Engineer: The target is taurine--pyruvate aminotransferase from Pseudomonadota: MAIANLKALRDENHVTNVRDNTGPYLQKTLREVFDNHPLIGEVQGTGLVAALQFAEDKSTRRRFANENELAWRCRTIGFEEGVIIRSTLGRMIMAPALIAGRSELDELVEKTKRAIDRTAKEAGLL

The starting minibinder is: HSMDEILQEKLDKAYEKAEEEIKELASIFKSAISDLFSEIEKLGGTKGDEEEAFNIGMKAINELSSENPSILELLNILDEFEELALRVLKRARQ

Backbone model:
């Protein structure tokens, strides 16, 4: 088997692993952590793509007037915690690498939660 | 808003053709574009801001509609939206 064929098979294995293992794991873990979080109104995503929408009131999904600043601050605090999460207009966005395993996803979610909680404490929301 | 409406129509077409993870990113772009135009209007942004938002939106649509959309490139385009939103916000606070 040529080296190009081995690379293609390895890439296909990572895709299948995401579909069958790490993607569902990330989505489940995010919902376990954030479905009851007071400042996260929605968890969106599939596979290794996810977004966490800040909300002031979960039941009505009313958004913070300053959600852009809140999310941007959370992105900055995330860098301090050692996690790369992106902010877009009140959303925290993550797309970890295809090669990430469950332990790396646990770390991602844990650090993201710490960043969100620190952001909230700094803003007087917790 | 006519620029927002044009982008939304094109994103609906890209969404229909996309695979699962790309569909999720397309959905995020639809929300982000709507929020960005609303934010520009609310904060008194300029026509130049709206044109920049439109150009970034078209960049996203072109990537979403390509044969092999790149998740990394789409995330970088989302960063462009955020950077514009922050510039508009900073100006509004002057």

Analyst: All structures and effects on binding here are computed predictions, not measurements.

Engineer: What does Glu21→Trp do in the binder's helix 2?

Analyst: Predicted binding is weaker. Glu21 rests against target Thr46, Gly47 and Val49 and hydrogen-bonds to the backbone of Leu48. The tryptophan variant cannot be placed reliably, so its contacts are unknown. The starting design remains the current lead.

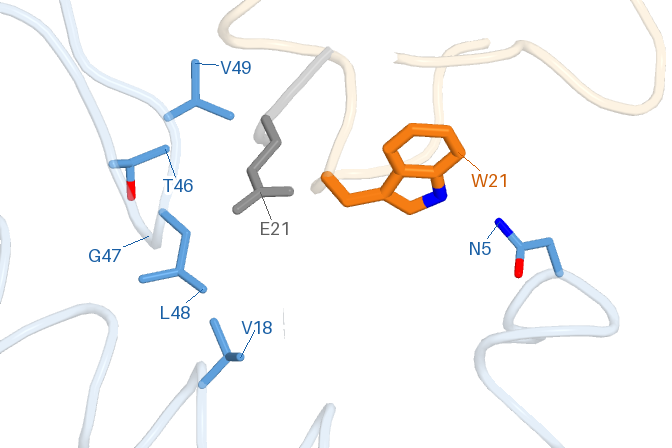
Binder Glu21→Trp, with the old side chain gray, the new one orange and target residues, including Thr46, Gly47, Leu48 and Val49, blue. Throughout, dashed lines are the polar contacts of just the one model drawn; a bond that most other predictions lack is treated as absent in the text.

Engineer: And Leu89→Glu, in the binder's helix 4?

Analyst: Predicted affinity is much higher. Leucine lies against target Glu69, whereas glutamate contacts target Asn68 and hydrogen-bonds to it. A polar side chain probably suits this polar patch, provided it reaches the appropriate partner. This variant becomes the current lead.

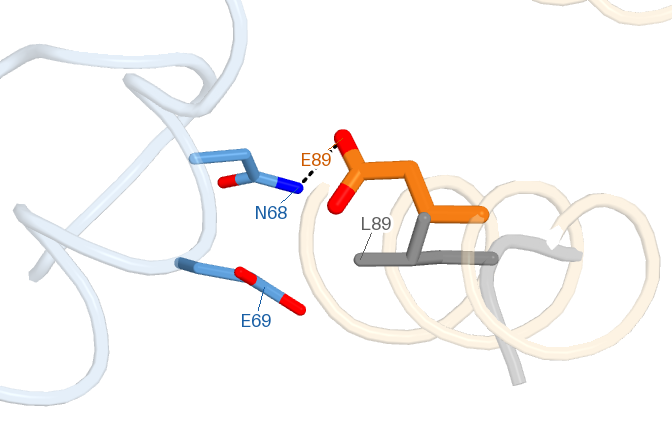
Binder Leu89→Glu beside target Asn68 and Glu69.

Engineer: What about Glu24→Leu in binder helix 2?

Analyst: It is predicted to bind worse. Glu24 hydrogen-bonds to target Gln44 and the Gly45 backbone, and touches Val49. Leucine covers the same strand residues and adds Thr46, but cannot make those bonds. Binder Leu75 also loses its backbone hydrogen bond to target Arg86. The added packing apparently fails to compensate.

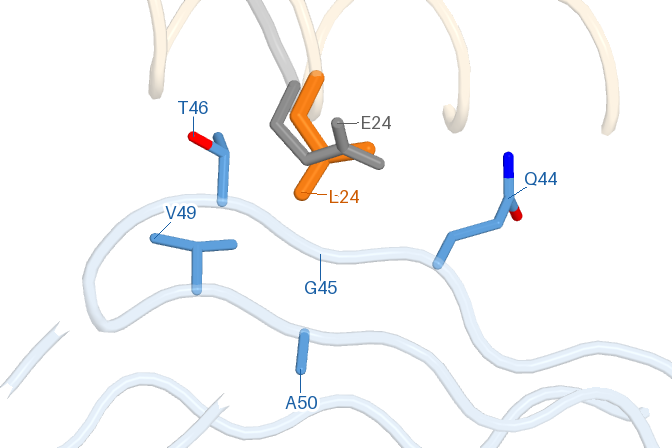
Binder Glu24→Leu with target Gln44, Gly45, Thr46 and Val49.

Engineer: Back at binder position 89, how does Glu89→Tyr fare?

Analyst: Predicted binding is far weaker, so Glu89 stays. Tyrosine contacts and hydrogen-bonds to target Glu69 instead of Asn68, and binder Ala85 loses touch with target Leu89. Both leucine and tyrosine sit against Glu69, which suggests that engaging Asn68 matters more than simply making a hydrogen bond.

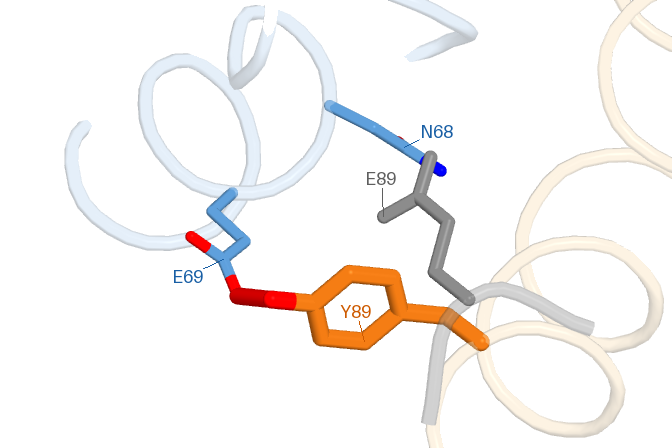
Binder Glu89→Tyr beside target Asn68 and Glu69.

Engineer: And Glu24→Phe on the binder?

Analyst: That is predicted to improve binding. Phenylalanine gives up glutamate's hydrogen bonds but still covers target Gln44, Gly45 and Val49, and reaches Ala50. A flat ring may fit over these small residues better than branched leucine does. Elsewhere, binder Ile28 shifts from target Ala51 to Arg91, while target Asn68 gains a hydrogen bond from binder Glu39 and contact with binder Leu86. The current lead now carries Phe24 and Glu89.

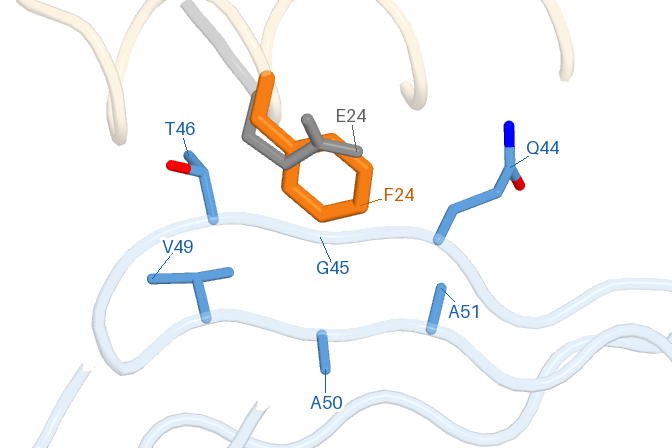
Binder Glu24→Phe with target Gln44, Gly45, Val49 and Ala50.

Engineer: What happens with Leu75→Trp in binder helix 4?

Analyst: Predicted affinity is much lower. Leucine sits against target Arg86, but with tryptophan no dependable arrangement of the complex emerges. The ring may be too bulky, though there are no contacts to confirm that.

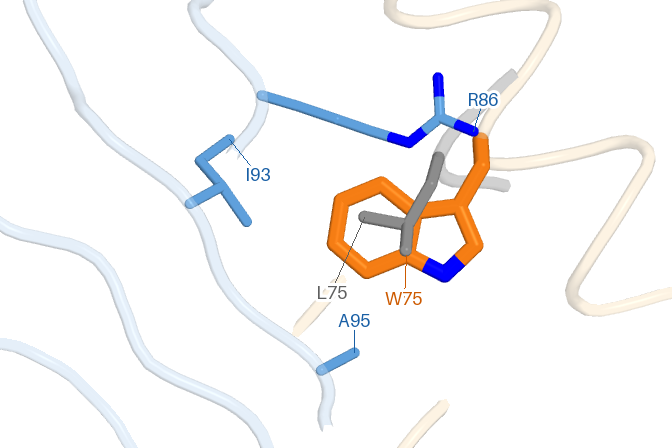
Binder Leu75→Trp near target Arg86, Ile93 and Ala95.

Engineer: Along the same helix, Leu78→Met?

Analyst: Predicted binding is essentially unchanged, and Leu78 stays. Either hydrophobic side chain leans on target Thr88. Binder Phe24 picks up target Ala51, while binder Leu25 lets go of target Val49.

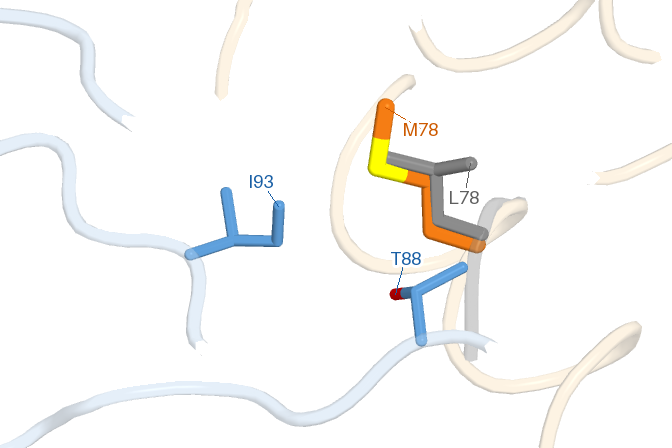
Binder Leu78→Met near target Thr88 and Ile93.

Engineer: What about its neighbor, Asp79→Glu?

Analyst: It is predicted to bind about equally well. Glutamate preserves aspartate's salt bridges to target Arg75 and Arg86, and its longer chain also lies along those arginines. The site seems to accept either length of acid. The current lead keeps Asp79.

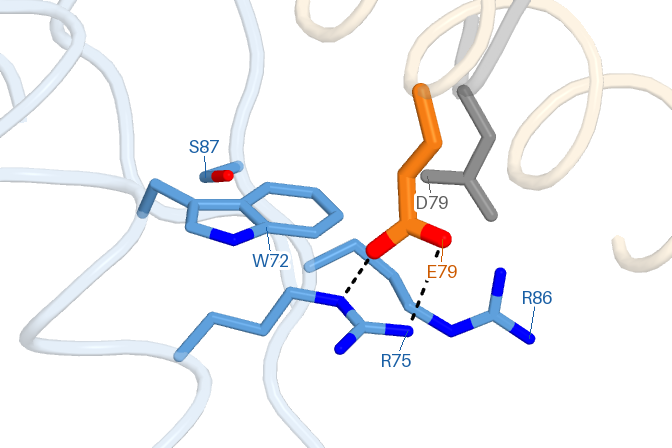
Binder Asp79→Glu with target Arg75 and Arg86.

Engineer: How does the binder respond to Leu75→Asp?

Analyst: The substitution is predicted to impair binding severely. Aspartate keeps leucine's contact with target Arg86 and adds a salt bridge, but binder Asn76 loses its hydrogen bond to that arginine. Binder Glu21 and Ile28 also part from target Thr46 and Arg91, respectively. The new charge pair may not repay the cost of stripping water from an acid and disturbing other contacts.

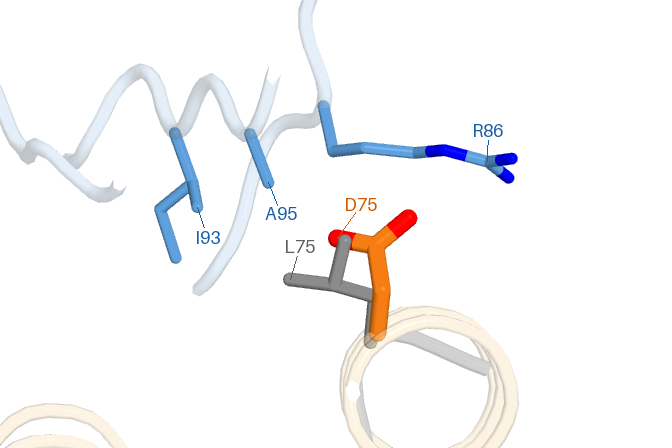
Binder Leu75→Asp near target Arg86, Ile93 and Ala95.

Engineer: And binder Asp79→Leu?

Analyst: Predicted affinity is lower. Leucine touches target Trp72 and Arg75 but forfeits the salt bridges to Arg75 and Arg86. Nonpolar contact looks like a poor replacement for a negative charge beside these arginines.

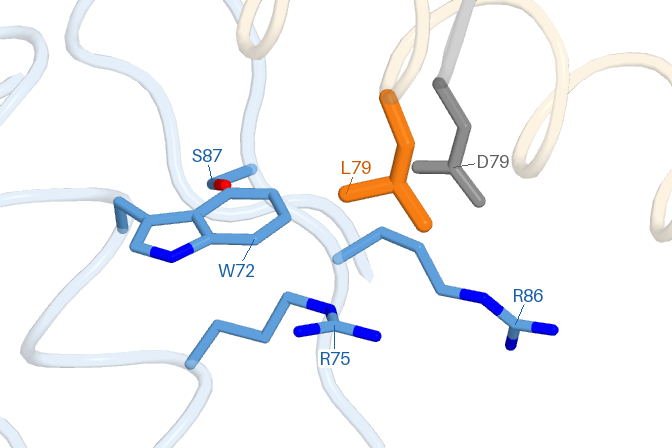
Binder Asp79→Leu with target Trp72, Arg75 and Arg86.

Engineer: What does Phe24→Tyr do in binder helix 2?

Analyst: It makes predicted binding much weaker. Tyrosine hydrogen-bonds to target Gln44 and retains Gly45 and Val49, but loses Ala50. Binder Asp35 and Ala85 also come away from target Leu89. The extra hydroxyl may force the ring to sit differently, so Phe24 stays.

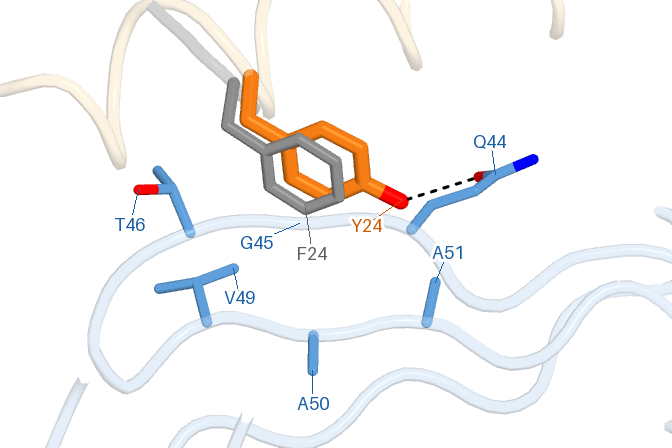
Binder Phe24→Tyr with target Gln44, Gly45, Val49 and Ala50.

Engineer: And Leu75→Tyr in binder helix 4?

Analyst: This variant is predicted to bind far worse. Tyrosine extends beyond target Arg86 to Ile93 and Ala95, but binder Glu21, Ile28 and Asn76 lose the same contacts as with aspartate here. Binder Lys13 also approaches the similarly charged target Arg19. Accommodating the ring may shift the whole binder.

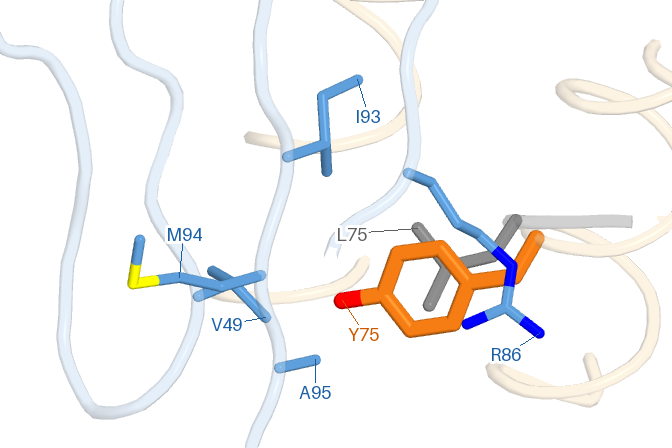
Binder Leu75→Tyr near target Arg86, Ile93 and Ala95.

Engineer: Farther along that helix, Ala85→Gly?

Analyst: Predicted binding is weaker. Alanine's methyl group meets Leu89 in a target loop, while glycine only grazes that leucine and target Asn68. Lost packing and glycine's tendency to loosen helices could both contribute.

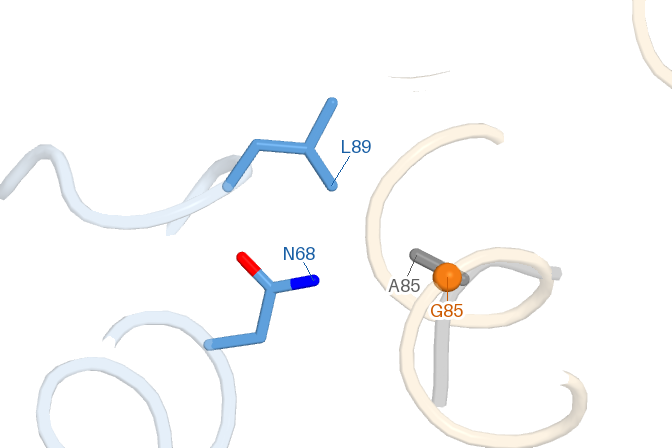
Binder Ala85→Gly beside target Asn68 and Leu89.

Engineer: What about Leu36→Ile in binder helix 2?

Analyst: Predicted affinity stays about level. Isoleucine settles against target Leu89, which leucine hardly reaches, but binder Ile28 loses contact with target Arg91. These changes may offset each other, and the substitution is not carried forward.

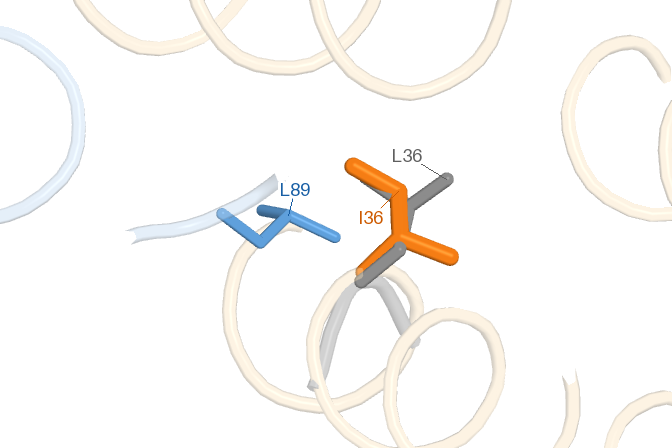
Binder Leu36→Ile beside target Leu89.

Engineer: How does binder Asp79→Pro fare?

Analyst: It is predicted to impair binding. Proline touches target Trp72 and Arg86 but, like leucine, cannot form aspartate's salt bridges. The missing charge is a likely cause, and proline may also strain helix 4.

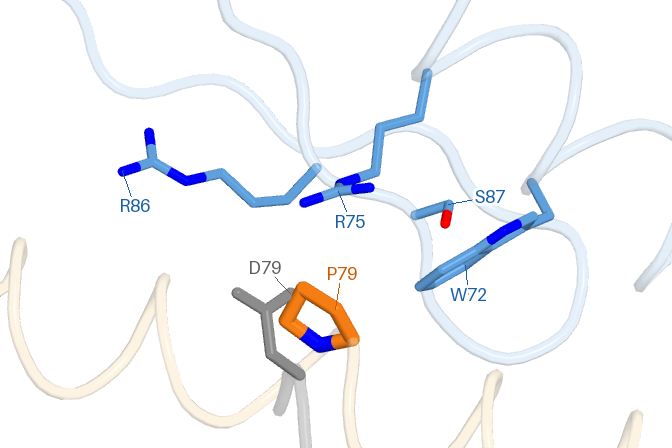
Binder Asp79→Pro with target Trp72, Arg75 and Arg86.

Engineer: And binder Ala85→Ile?

Analyst: Predicted affinity is lower. Isoleucine keeps alanine's contact with target Leu89 and adds Asn68, but binder Glu39 loses its hydrogen bond to that asparagine. Binder Ile28 and Glu82 also separate from target Arg91 and Thr88, respectively. The branched side chain probably crowds this spot.

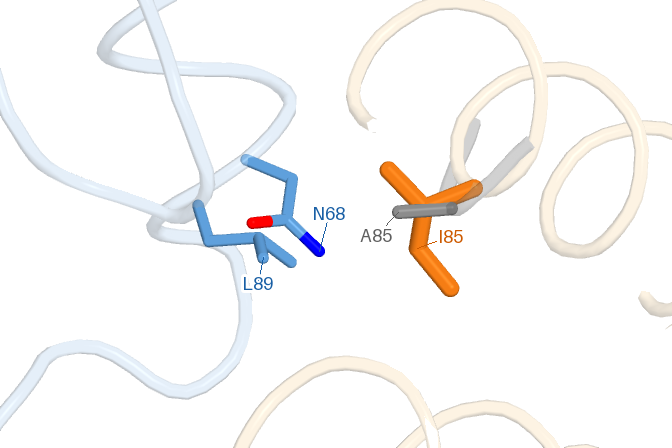
Binder Ala85→Ile beside target Asn68 and Leu89.

Engineer: What does Glu20→Gly do, in the binder loop before helix 2?

Analyst: Predicted binding is stronger, making this the current lead. Both residues merely brush target Thr46, so direct contacts do not explain the gain. Binder Leu86 leaves target Asn68, and binder Ser31 gains a hydrogen bond to target Arg91, though that bond also appears in variants predicted to bind worse. Glycine might let the loop turn more easily.

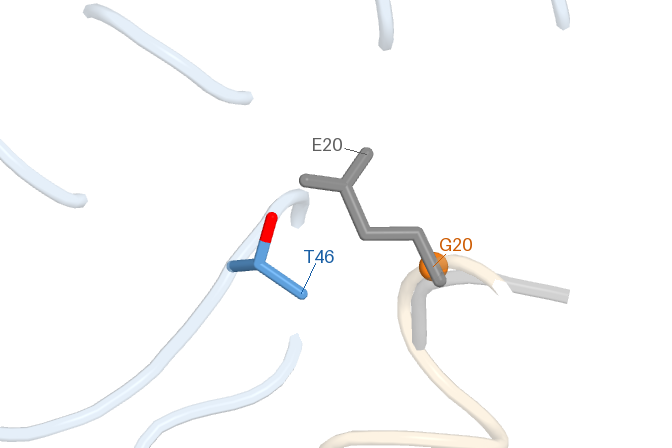
Binder Glu20→Gly near target Thr46.

Engineer: Which design comes out best overall?

Analyst: The one combining Glu20→Gly, Glu24→Phe and Leu89→Glu, which is predicted to bind far better than the start: HSMDEILQEKLDKAYEKAEGEIKFLASIFKSAISDLFSEIEKLGGTKGDEEEAFNIGMKAINELSSENPSILELLNILDEFEELALRVEKRARQ

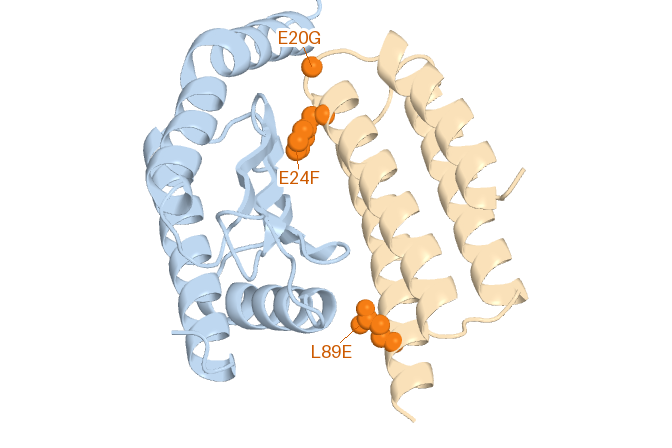
The whole final complex, with the target pale blue, the binder pale orange and side chains that differ from the start as orange spheres.

Engineer: So what does this target want from a binder?

Analyst: On binder helix 2, the predictions favor phenylalanine at 24, lying across target Gln44, Gly45 and Val49 through Ala51, and glutamate at 21, bonding to the target's Leu48 backbone. Glycine is preferred to glutamate at 20, just before the helix.

On helix 4, they favor leucine at 75 against target Arg86, either acid at 79 for target Arg75 and Arg86, a small alanine at 85 against target Leu89, and glutamate at 89 for target Asn68.

The modelled interface also includes salt bridges from binder Asp35 to target Arg63 and Arg91 and from binder Arg93 to target Glu69, plus hydrogen bonds from binder Glu82 to target Ser87 and the Leu89 backbone. No variant tests those binder positions directly.

The predictions argue against tryptophan at binder position 21, leucine or tyrosine at 24 or 89, large aromatics or aspartate at 75, losing the charge at 79, and glycine or isoleucine at 85. They tend to favor side chains that fit without unsettling the rest of the interface, since an added bond or contact often comes at the expense of others.